Interviewer: The target is an IS30 family transposase from Gammaproteobacteria, possibly one domain of it: MPEELRIVHRPEEVQTRLVPGHWEGDLIKGAFNRSCVGTLVERKTRFVVLCRMDGCTAADALEGFTRQMKKLPASMRTSLTYDRGTELTCYAELMQGLNIDVWFADPHAPWQRGSNENTNGLLRQFLPKGADLSTVSQEYLNHIALLMNTRPRQTLGWKTPSEAMEKEIAALKSRVALES

The starting minibinder is: EFEQSKIQEDEDGIHYIASRYRDDKGNYQYFAAVFDKDDNEFYVPLTAEDMEEYDGDLERLKSIVKRKR

Backbone model:
């Protein structure tokens, strides 16, 4: 893990959860650590994206994260923070393919843990330990994500992550139009 | 398409939402979300029959959830 990509060097705006476009990424592992699902949580809105993967190698993570994040507006995919650098060894290709910054959490700094921990725990209800996670479809994962994204959150003033994300996308479009 | 009930809260501060979603094959999928103010939460899959029993009545939804846990 390169020193310059450690989370302590992450811009302050990413650290505060006040600016949209900053994501936390992780992998949920299946049986024998041979399959996984990628999880992405947007820090401001708590919006969740789930990524089907053919396996659990760095190349599988690259493909899955790239494919799902490309569906987001470029203005809503500015950075990705990840806590297990050994699972994302293709980070340079991810940064280049998405034009996104990647940051790595310090393993000895648990206060850097993000919203993905809560999301991963809940996901085990739908994606049991010991299962082959490569057998689930992206469509099934999108339905799980929809359930999470449509539950009102007290921290969002009882708005849903979907509502919060739509608001942020609309706000960014309005700022660009006014500044052009 | 996606639809959900209003948030209903019981006397212990536990919140309940019933929702439905139409999948890619056109079939309805139904779930109850059960959560408290600290985001301790779980989801319960429901049947169409459960949704008919619920009929917007919180005590019925609580009973359905208890049965399916």
């Amino acid at each position: 893990m390169p020193e310059e990509l450690r989370i302590v060097h992450r811009p302050e705006e990413v650290q505060t959860r006040l600016v949209p476009g900053h994501w936390e990424g992780d992998l949920i592992k299946g049986a024998f650590n041979r399959s996984c699902v990628g999880t992405l949580v947007e820090r401001k809105t708590r919006f969740v994206v789930l990524c089907r993967m053919d396996g659990c190698t760095a190349a599988d993570a690259l493909e899955g994260f790239t494919r799902q994040m490309k569906k987001l507006p470029a203005s809503m995919r500015t950075s990705l923070t990840y806590d297990r650098g050994t699972e994302l060894t293709c980070y340079a290709e991810l940064m280049q393919g998405l034009n996104i910054d990647v940051w790595f959490a310090d393993p000895h700094a648990p206060w850097q843990r993000g919203s993905n921990e809560n999301t991963n725990g809940l996901l085990r209800q739908f994606l049991p330990k010991g299962a082959d996670l490569s057998t689930v479809s992206q469509e099934y994962l999108n339905h799980i994500a929809l359930l999470m994204n449509t539950r009102p959150r007290q921290t969002l003033g009882w708005k849903t992550p979907s509502e919060a994300m739509e608001k942020e996308i609309a706000a960014l479009k309005s700022r660009v139009a006014l500044e052009s | 398409e996606f639809e959900q009930s209003k948030i209903q809260e019981d006397e212990d501060g536990i919140h309940y939402i019933a929702s439905r979603y139409r999948d890619d094959k056109g079939n309805y999928q139904y779930f109850a979300a059960v959560f408290d103010k600290d985001d301790n939460e779980f989801y319960v899959p429901l049947t169409a029959e459960d949704m008919e029993e619920y009929d917007g009545d919180l005590e019925r939804l609580k009973s359905i959830v208890k049965r399916k846990r």

Designer: All structures here are modelled, so every effect on binding is a prediction, not a measurement.

Interviewer: What does round one, Ile17→Thr + Asp24→Glu, do to the binder?

Designer: The modelled interface improves, making this the working design. Thr17 rests against the target's Pro152 as isoleucine did, and Glu24 keeps aspartate's like-charge approach to target Glu139. Elsewhere, the binder's Gln4 and Phe35 reach Pro152 and its Tyr43 reaches target Arg151, while its Phe2 leaves target Leu146. The added packing may explain the gain, but neither mutation can be credited alone.

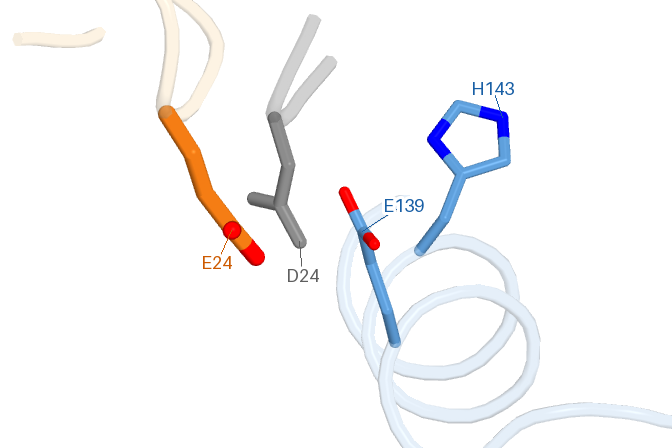
Asp24→Glu near target Glu139 and His143, with the old side chain gray, the new one orange and target residues blue. In every panel, a dashed line is a polar contact in that particular model; some don't hold up in repeat predictions, and the text doesn't count them.

Interviewer: Round two brings Phe42→Tyr + Tyr43→Phe. What happens?

Designer: The pair is predicted to be helpful and is carried forward. Both sit on the binder's fifth strand. Phe43 keeps the packing against target Leu122, Phe126, Leu147 and Arg151, losing the hydrogen bond to Leu147's backbone while its own backbone bonds to target Gln125. Tyr42 grazes Leu122 as well as Gln125. The ring seems to matter more than the hydroxyl in this largely hydrophobic patch.

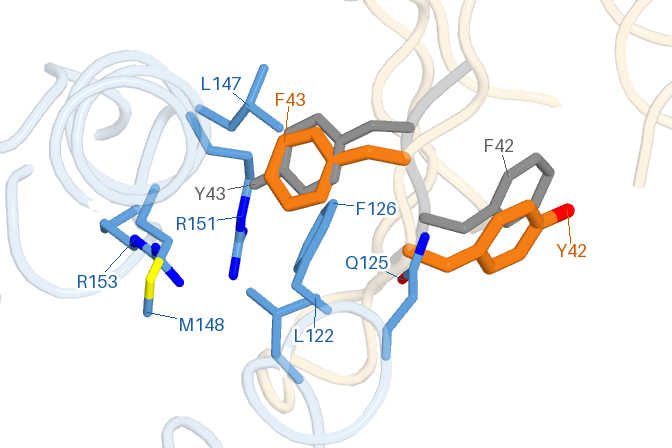
Tyr43→Phe and Phe42→Tyr beside target Leu122, Gln125, Phe126 and Leu147.

Interviewer: And Glu24→Asp + Ala33→Met?

Designer: That is computed to be strongly unfavorable, with no reliable binding pose. Ala33, on the fourth strand, only brushes target Arg151, so methionine may be too bulky there. Shortening the acid near target Glu139 could also contribute.

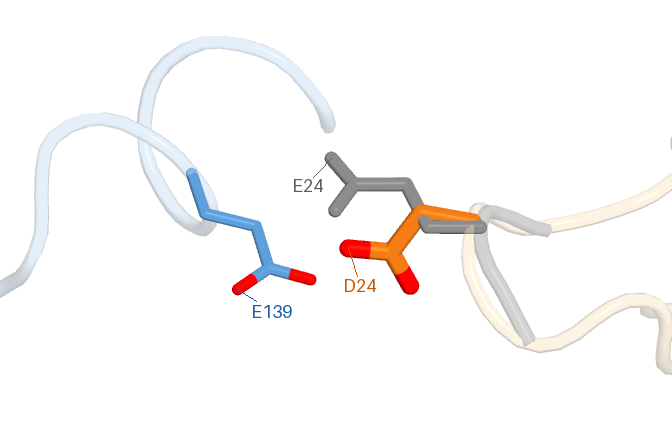
Glu24→Asp near target Glu139, with the variant laid onto the earlier design's pose.

Interviewer: How does Phe2→Asn + Tyr21→Thr + Phe35→Tyr fare?

Designer: The modelled interface deteriorates badly, leaving the binder's placement uncertain. Three contacting rings change together: Phe2 lay against target Thr150, Tyr21 against His143 and Leu146, and Phe35 against Arg151, Pro152 and Trp158. Small polar replacements for the first two plausibly cover too little surface.

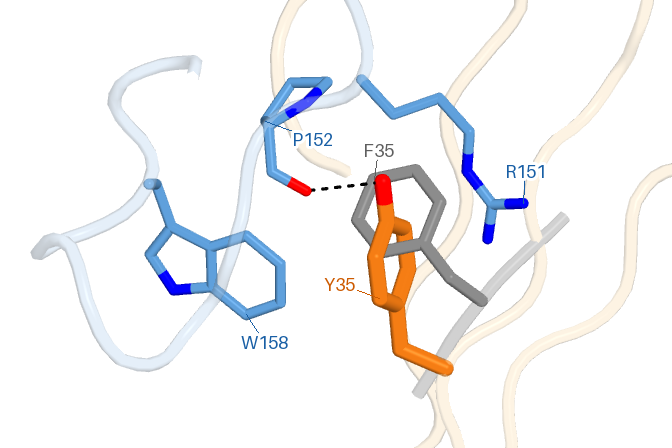
Phe35→Tyr beside target Arg151, Pro152 and Trp158.

Interviewer: Round five is Glu41→Asn + Phe43→Tyr.

Designer: It is predicted to be very harmful. Tyr43 gains hydrogen bonds to target Arg151 and the backbone of Leu147, but neutral Asn41 gives up the loop's salt bridges to target Arg151 and Arg153. Losing that charge pairing may be costly in this setting, though the mutations aren't separated.

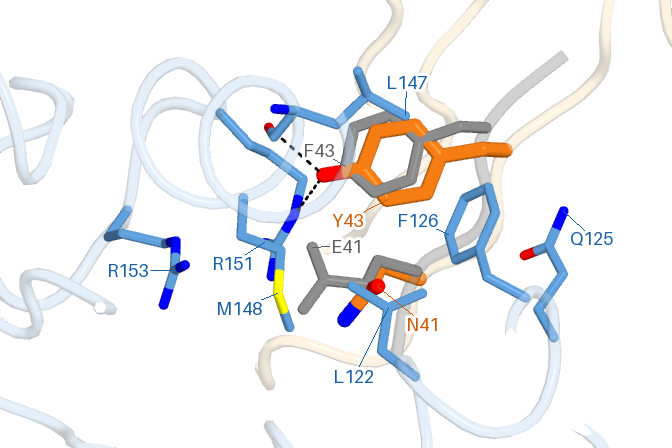
Phe43→Tyr and Glu41→Asn near target Leu147, Arg151 and Arg153.

Interviewer: What about Tyr21→Gly + Lys37→Glu + Phe43→Tyr?

Designer: The set is predicted to be severely deleterious, and no dependable pose emerges. Glycine removes Tyr21's ring and its hydrogen bond to target His143, and could loosen the third strand. That is a plausible cause, although Lys37 also reverses charge at the fringe of target Gln154 and Trp158.

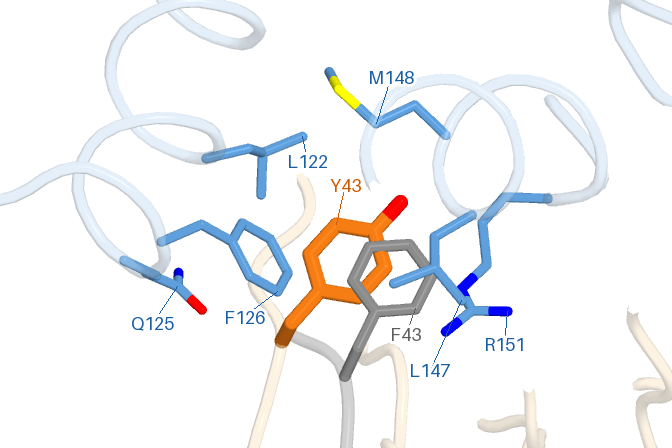
Phe43→Tyr among target Leu122, Phe126 and Leu147.

Interviewer: Next comes Phe2→Tyr + Glu41→Arg + Tyr42→Asp.

Designer: This is computed to be highly unfavorable, without a convincing docked arrangement. Arg41 puts a positive charge where glutamate paired with target Arg151 and Arg153, so repulsion is a reasonable guess. The changes to Phe2, on target Thr150, and to the lightly engaged Tyr42 can't be judged separately.

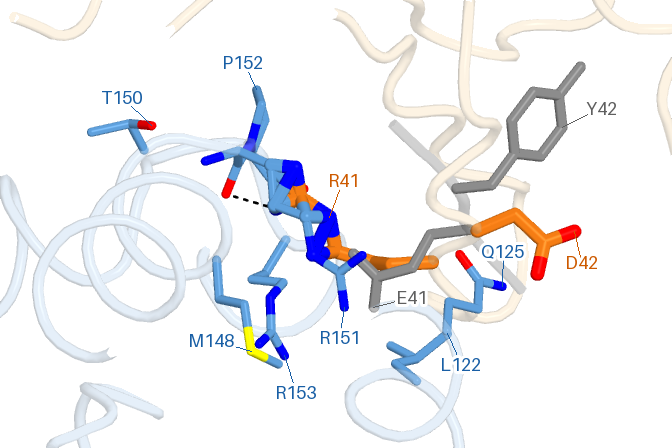
Glu41→Arg and Tyr42→Asp near target Gln125, Arg151 and Arg153.

Interviewer: What follows from Arg22→Lys + Glu41→Asn in round eight?

Designer: The modelled interface deteriorates sharply, and the pose becomes unreliable. The binder's Arg22 has no steady target contact, so suspicion falls on Glu41's salt bridges, at least in this working design. An effect on the binder's fold remains possible.

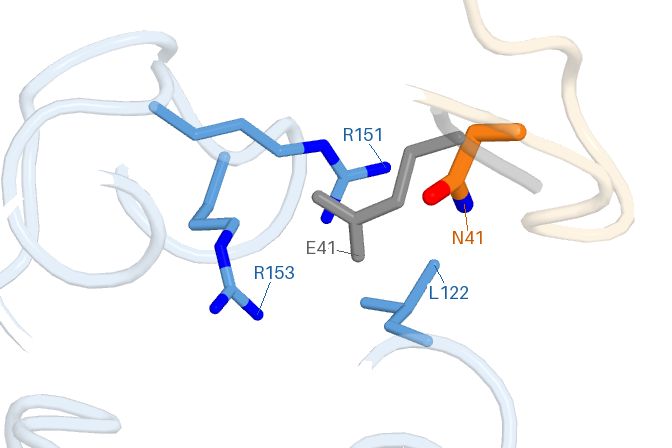
Glu41→Asn beside target Leu122, Arg151 and Arg153.

Interviewer: And Asn27→Lys + Phe43→Tyr?

Designer: They are predicted to be very harmful, with no trustworthy pose. The contacts don't explain it: Asn27 has no consistent partner on the target, and tyrosine occupied position 43 in the starting design.

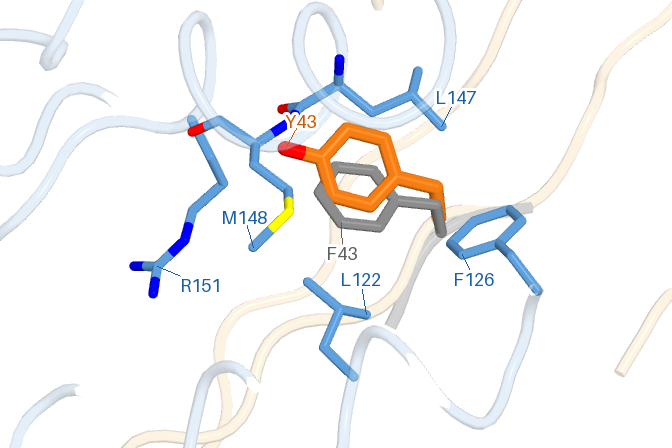
Phe43→Tyr near target Phe126 and Leu147, with the variant laid onto the earlier design's pose.

Interviewer: Round ten pairs Ile7→Phe + Phe35→Tyr. How does that go?

Designer: The pair is computed to be strongly unfavorable, and the binder finds no clear placement. Ile7 and Phe35 both packed against target Pro152 and Trp158, so enlarging them may crowd that patch. Both variants containing Tyr35 fare poorly, but neither isolates it.

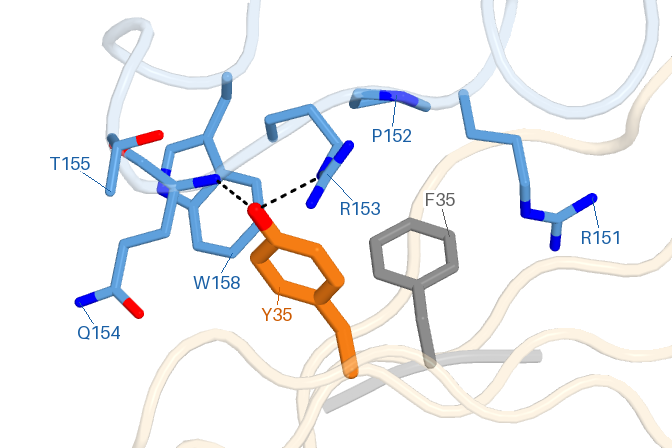
Phe35→Tyr near target Arg151, Pro152 and Trp158.

Interviewer: What is the result of Thr17→Ile + Glu24→Asp + Phe43→Tyr?

Designer: The modelled interface deteriorates greatly, with no credible pose. This restores the starting residues facing target Pro152, Glu139 and the Phe126 patch, leaving only the binder's Tyr42 changed. I infer that Tyr42 alone can't sustain the earlier gains.

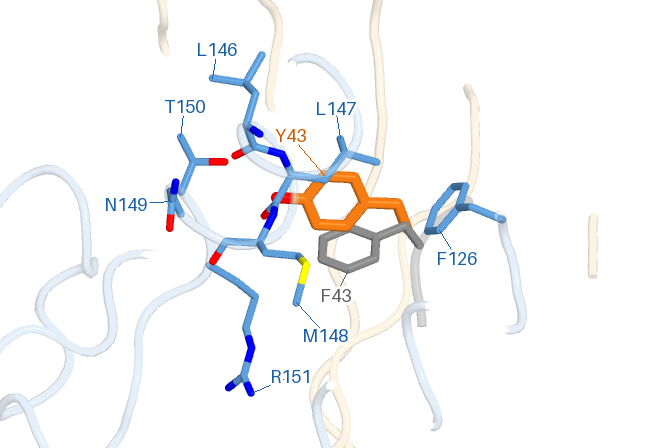
Phe43→Tyr near target Phe126, Leu147 and Arg151, with the variant laid onto the earlier design's pose.

Interviewer: How about Phe31→Trp + Asp39→Ala?

Designer: That is predicted to be highly deleterious, leaving the pose unresolved. Tryptophan may not fit where Phe31 met target Leu147, and alanine can't replace Asp39's salt bridges to target Arg46, Arg151 and Arg153. Either could be responsible.

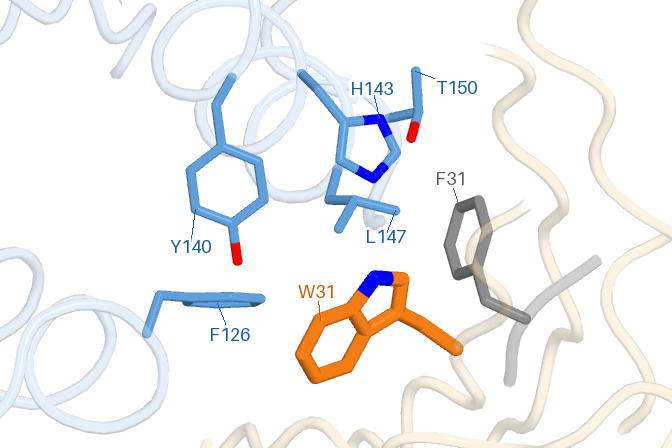
Phe31→Trp near target Phe126, His143 and Leu147.

Interviewer: Round thirteen is Lys37→Ala + Phe43→Tyr.

Designer: It is predicted to be beneficial and becomes the working design. Ala37 nestles against target Gln154 and Trp158, which lysine only skimmed, while Tyr43 keeps its packing on target Phe126, Leu147 and Arg151. A small, uncharged residue may let the loop at 37 sit closer. Evidently Tyr43 can be accommodated, despite the earlier variants carrying it.

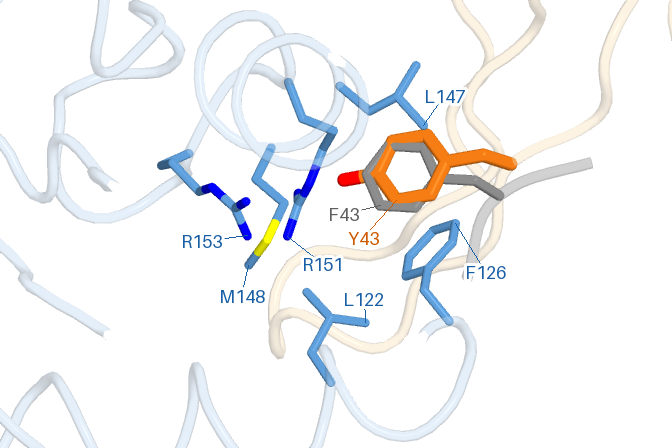
Phe43→Tyr beside target Phe126, Leu147 and Arg151.

Interviewer: What does Ala33→Gly + Glu41→Asn + Pro45→Lys do?

Designer: The modelled interface improves, and all three are kept. Asn41 loses the salt bridges and only grazes target Leu122 and Arg151, and neither Gly33 nor Lys45 has a steady target contact. But the pose shifts: the binder's Phe2 gains target Leu146 and Leu147, and its Gln4 gains a hydrogen bond to Thr150. Meanwhile Ile7 leaves target Trp158, Thr17 leaves Pro152, and Tyr21 loses its bond to His143. The new seating may make Glu41's charge dispensable, though no single mutation can be credited.

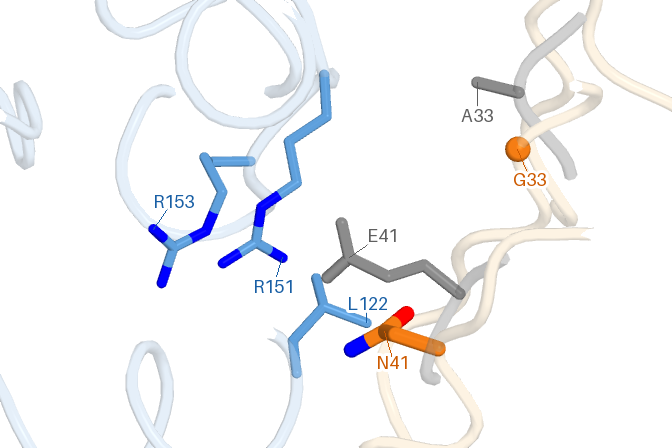
Glu41→Asn and Ala33→Gly near target Leu122, Arg151 and Arg153.

Interviewer: And His15→Phe + Asp23→Met?

Designer: These are computed to be very unfavorable. Phe15 touches target Pro152 and Trp158 just as histidine did. Met23 packs against target Tyr140, whereas aspartate brushed His143, and the binder's neighboring Glu24 loses a hydrogen bond to target Ser137. That loss hardly accounts for so large a drop.

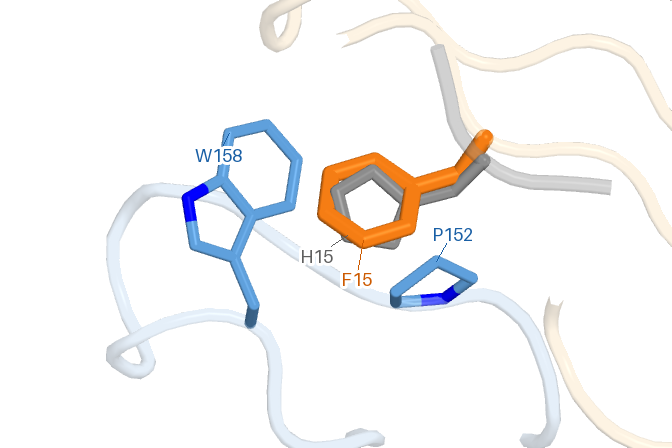
His15→Phe against target Pro152 and Trp158.

Interviewer: Round sixteen has Phe2→Met + Glu24→Pro. What is the effect?

Designer: It is predicted to be very harmful, even though the binder's Asp38 gains contacts with target Gln154 and Thr155. Met2 retains target Leu146, Leu147 and Thr150, but a flexible chain may cover them less well than a ring. Pro24 trades the bond to target Ser137 for packing on Tyr140, and may constrain its loop awkwardly.

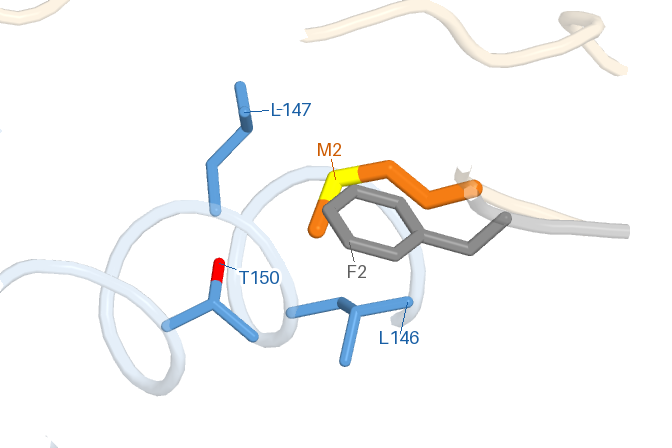
Phe2→Met against target Leu146, Leu147 and Thr150.

Interviewer: What about Glu24→Asp + Tyr43→Phe?

Designer: The pair is predicted to be about neutral, so the working design stays. Asp24 loses the bond to target Ser137 and the packing on Glu139. Phe43 loses the bond to target Leu147's backbone but keeps the hydrophobic contacts. Neither hydrogen bond appears essential.

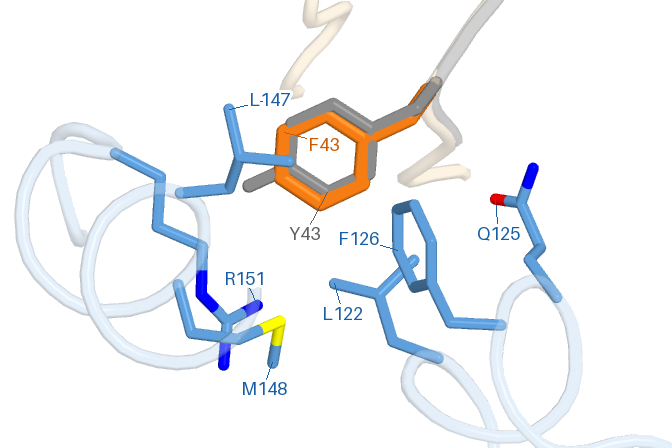
Tyr43→Phe among target Leu122, Gln125, Phe126 and Leu147.

Interviewer: Which design is best overall?

Designer: The one from round fourteen, carrying Ile17→Thr + Asp24→Glu + Ala33→Gly + Lys37→Ala + Glu41→Asn + Phe42→Tyr + Pro45→Lys. Its interface is confidently modelled and predicted to be far better than the starting one.

Its sequence is: EFEQSKIQEDEDGIHYTASRYRDEKGNYQYFAGVFDADDNNYYVKLTAEDMEEYDGDLERLKSIVKRKR

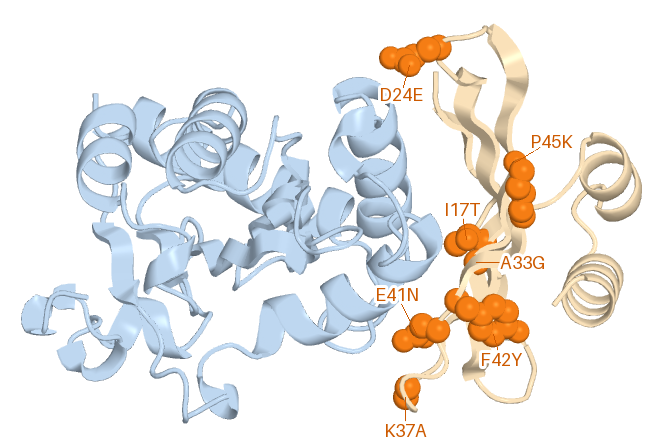
The whole final complex, with the target pale blue, the binder pale orange and side chains that differ from the start as orange spheres.

Interviewer: So what does this target want from a binder?

Designer: The predictions favor aromatic side chains over its helical surface: Phe2 on target Leu146, Leu147 and Thr150, Tyr21 on His143, Phe31 on Phe126 and Leu147, and tyrosine or phenylalanine at 43 on Leu122, Phe126 and Leu147. The binder's Ile7, His15 and Phe35 cover the target loop around Pro152, and its polar Gln4 bonds to Thr150. Small residues seem to suit binder positions 33 and 37, and either acid appears workable at 24.

The predictions argue against stripping away those rings, adding bulk at 7, 31 or 33, or facing the target's arginines with a positive charge at 41. Neutral asparagine there is favored only alongside Gly33 and Lys45, in the shifted pose. Since every round combines mutations, these preferences are inferences that depend on the surrounding sequence.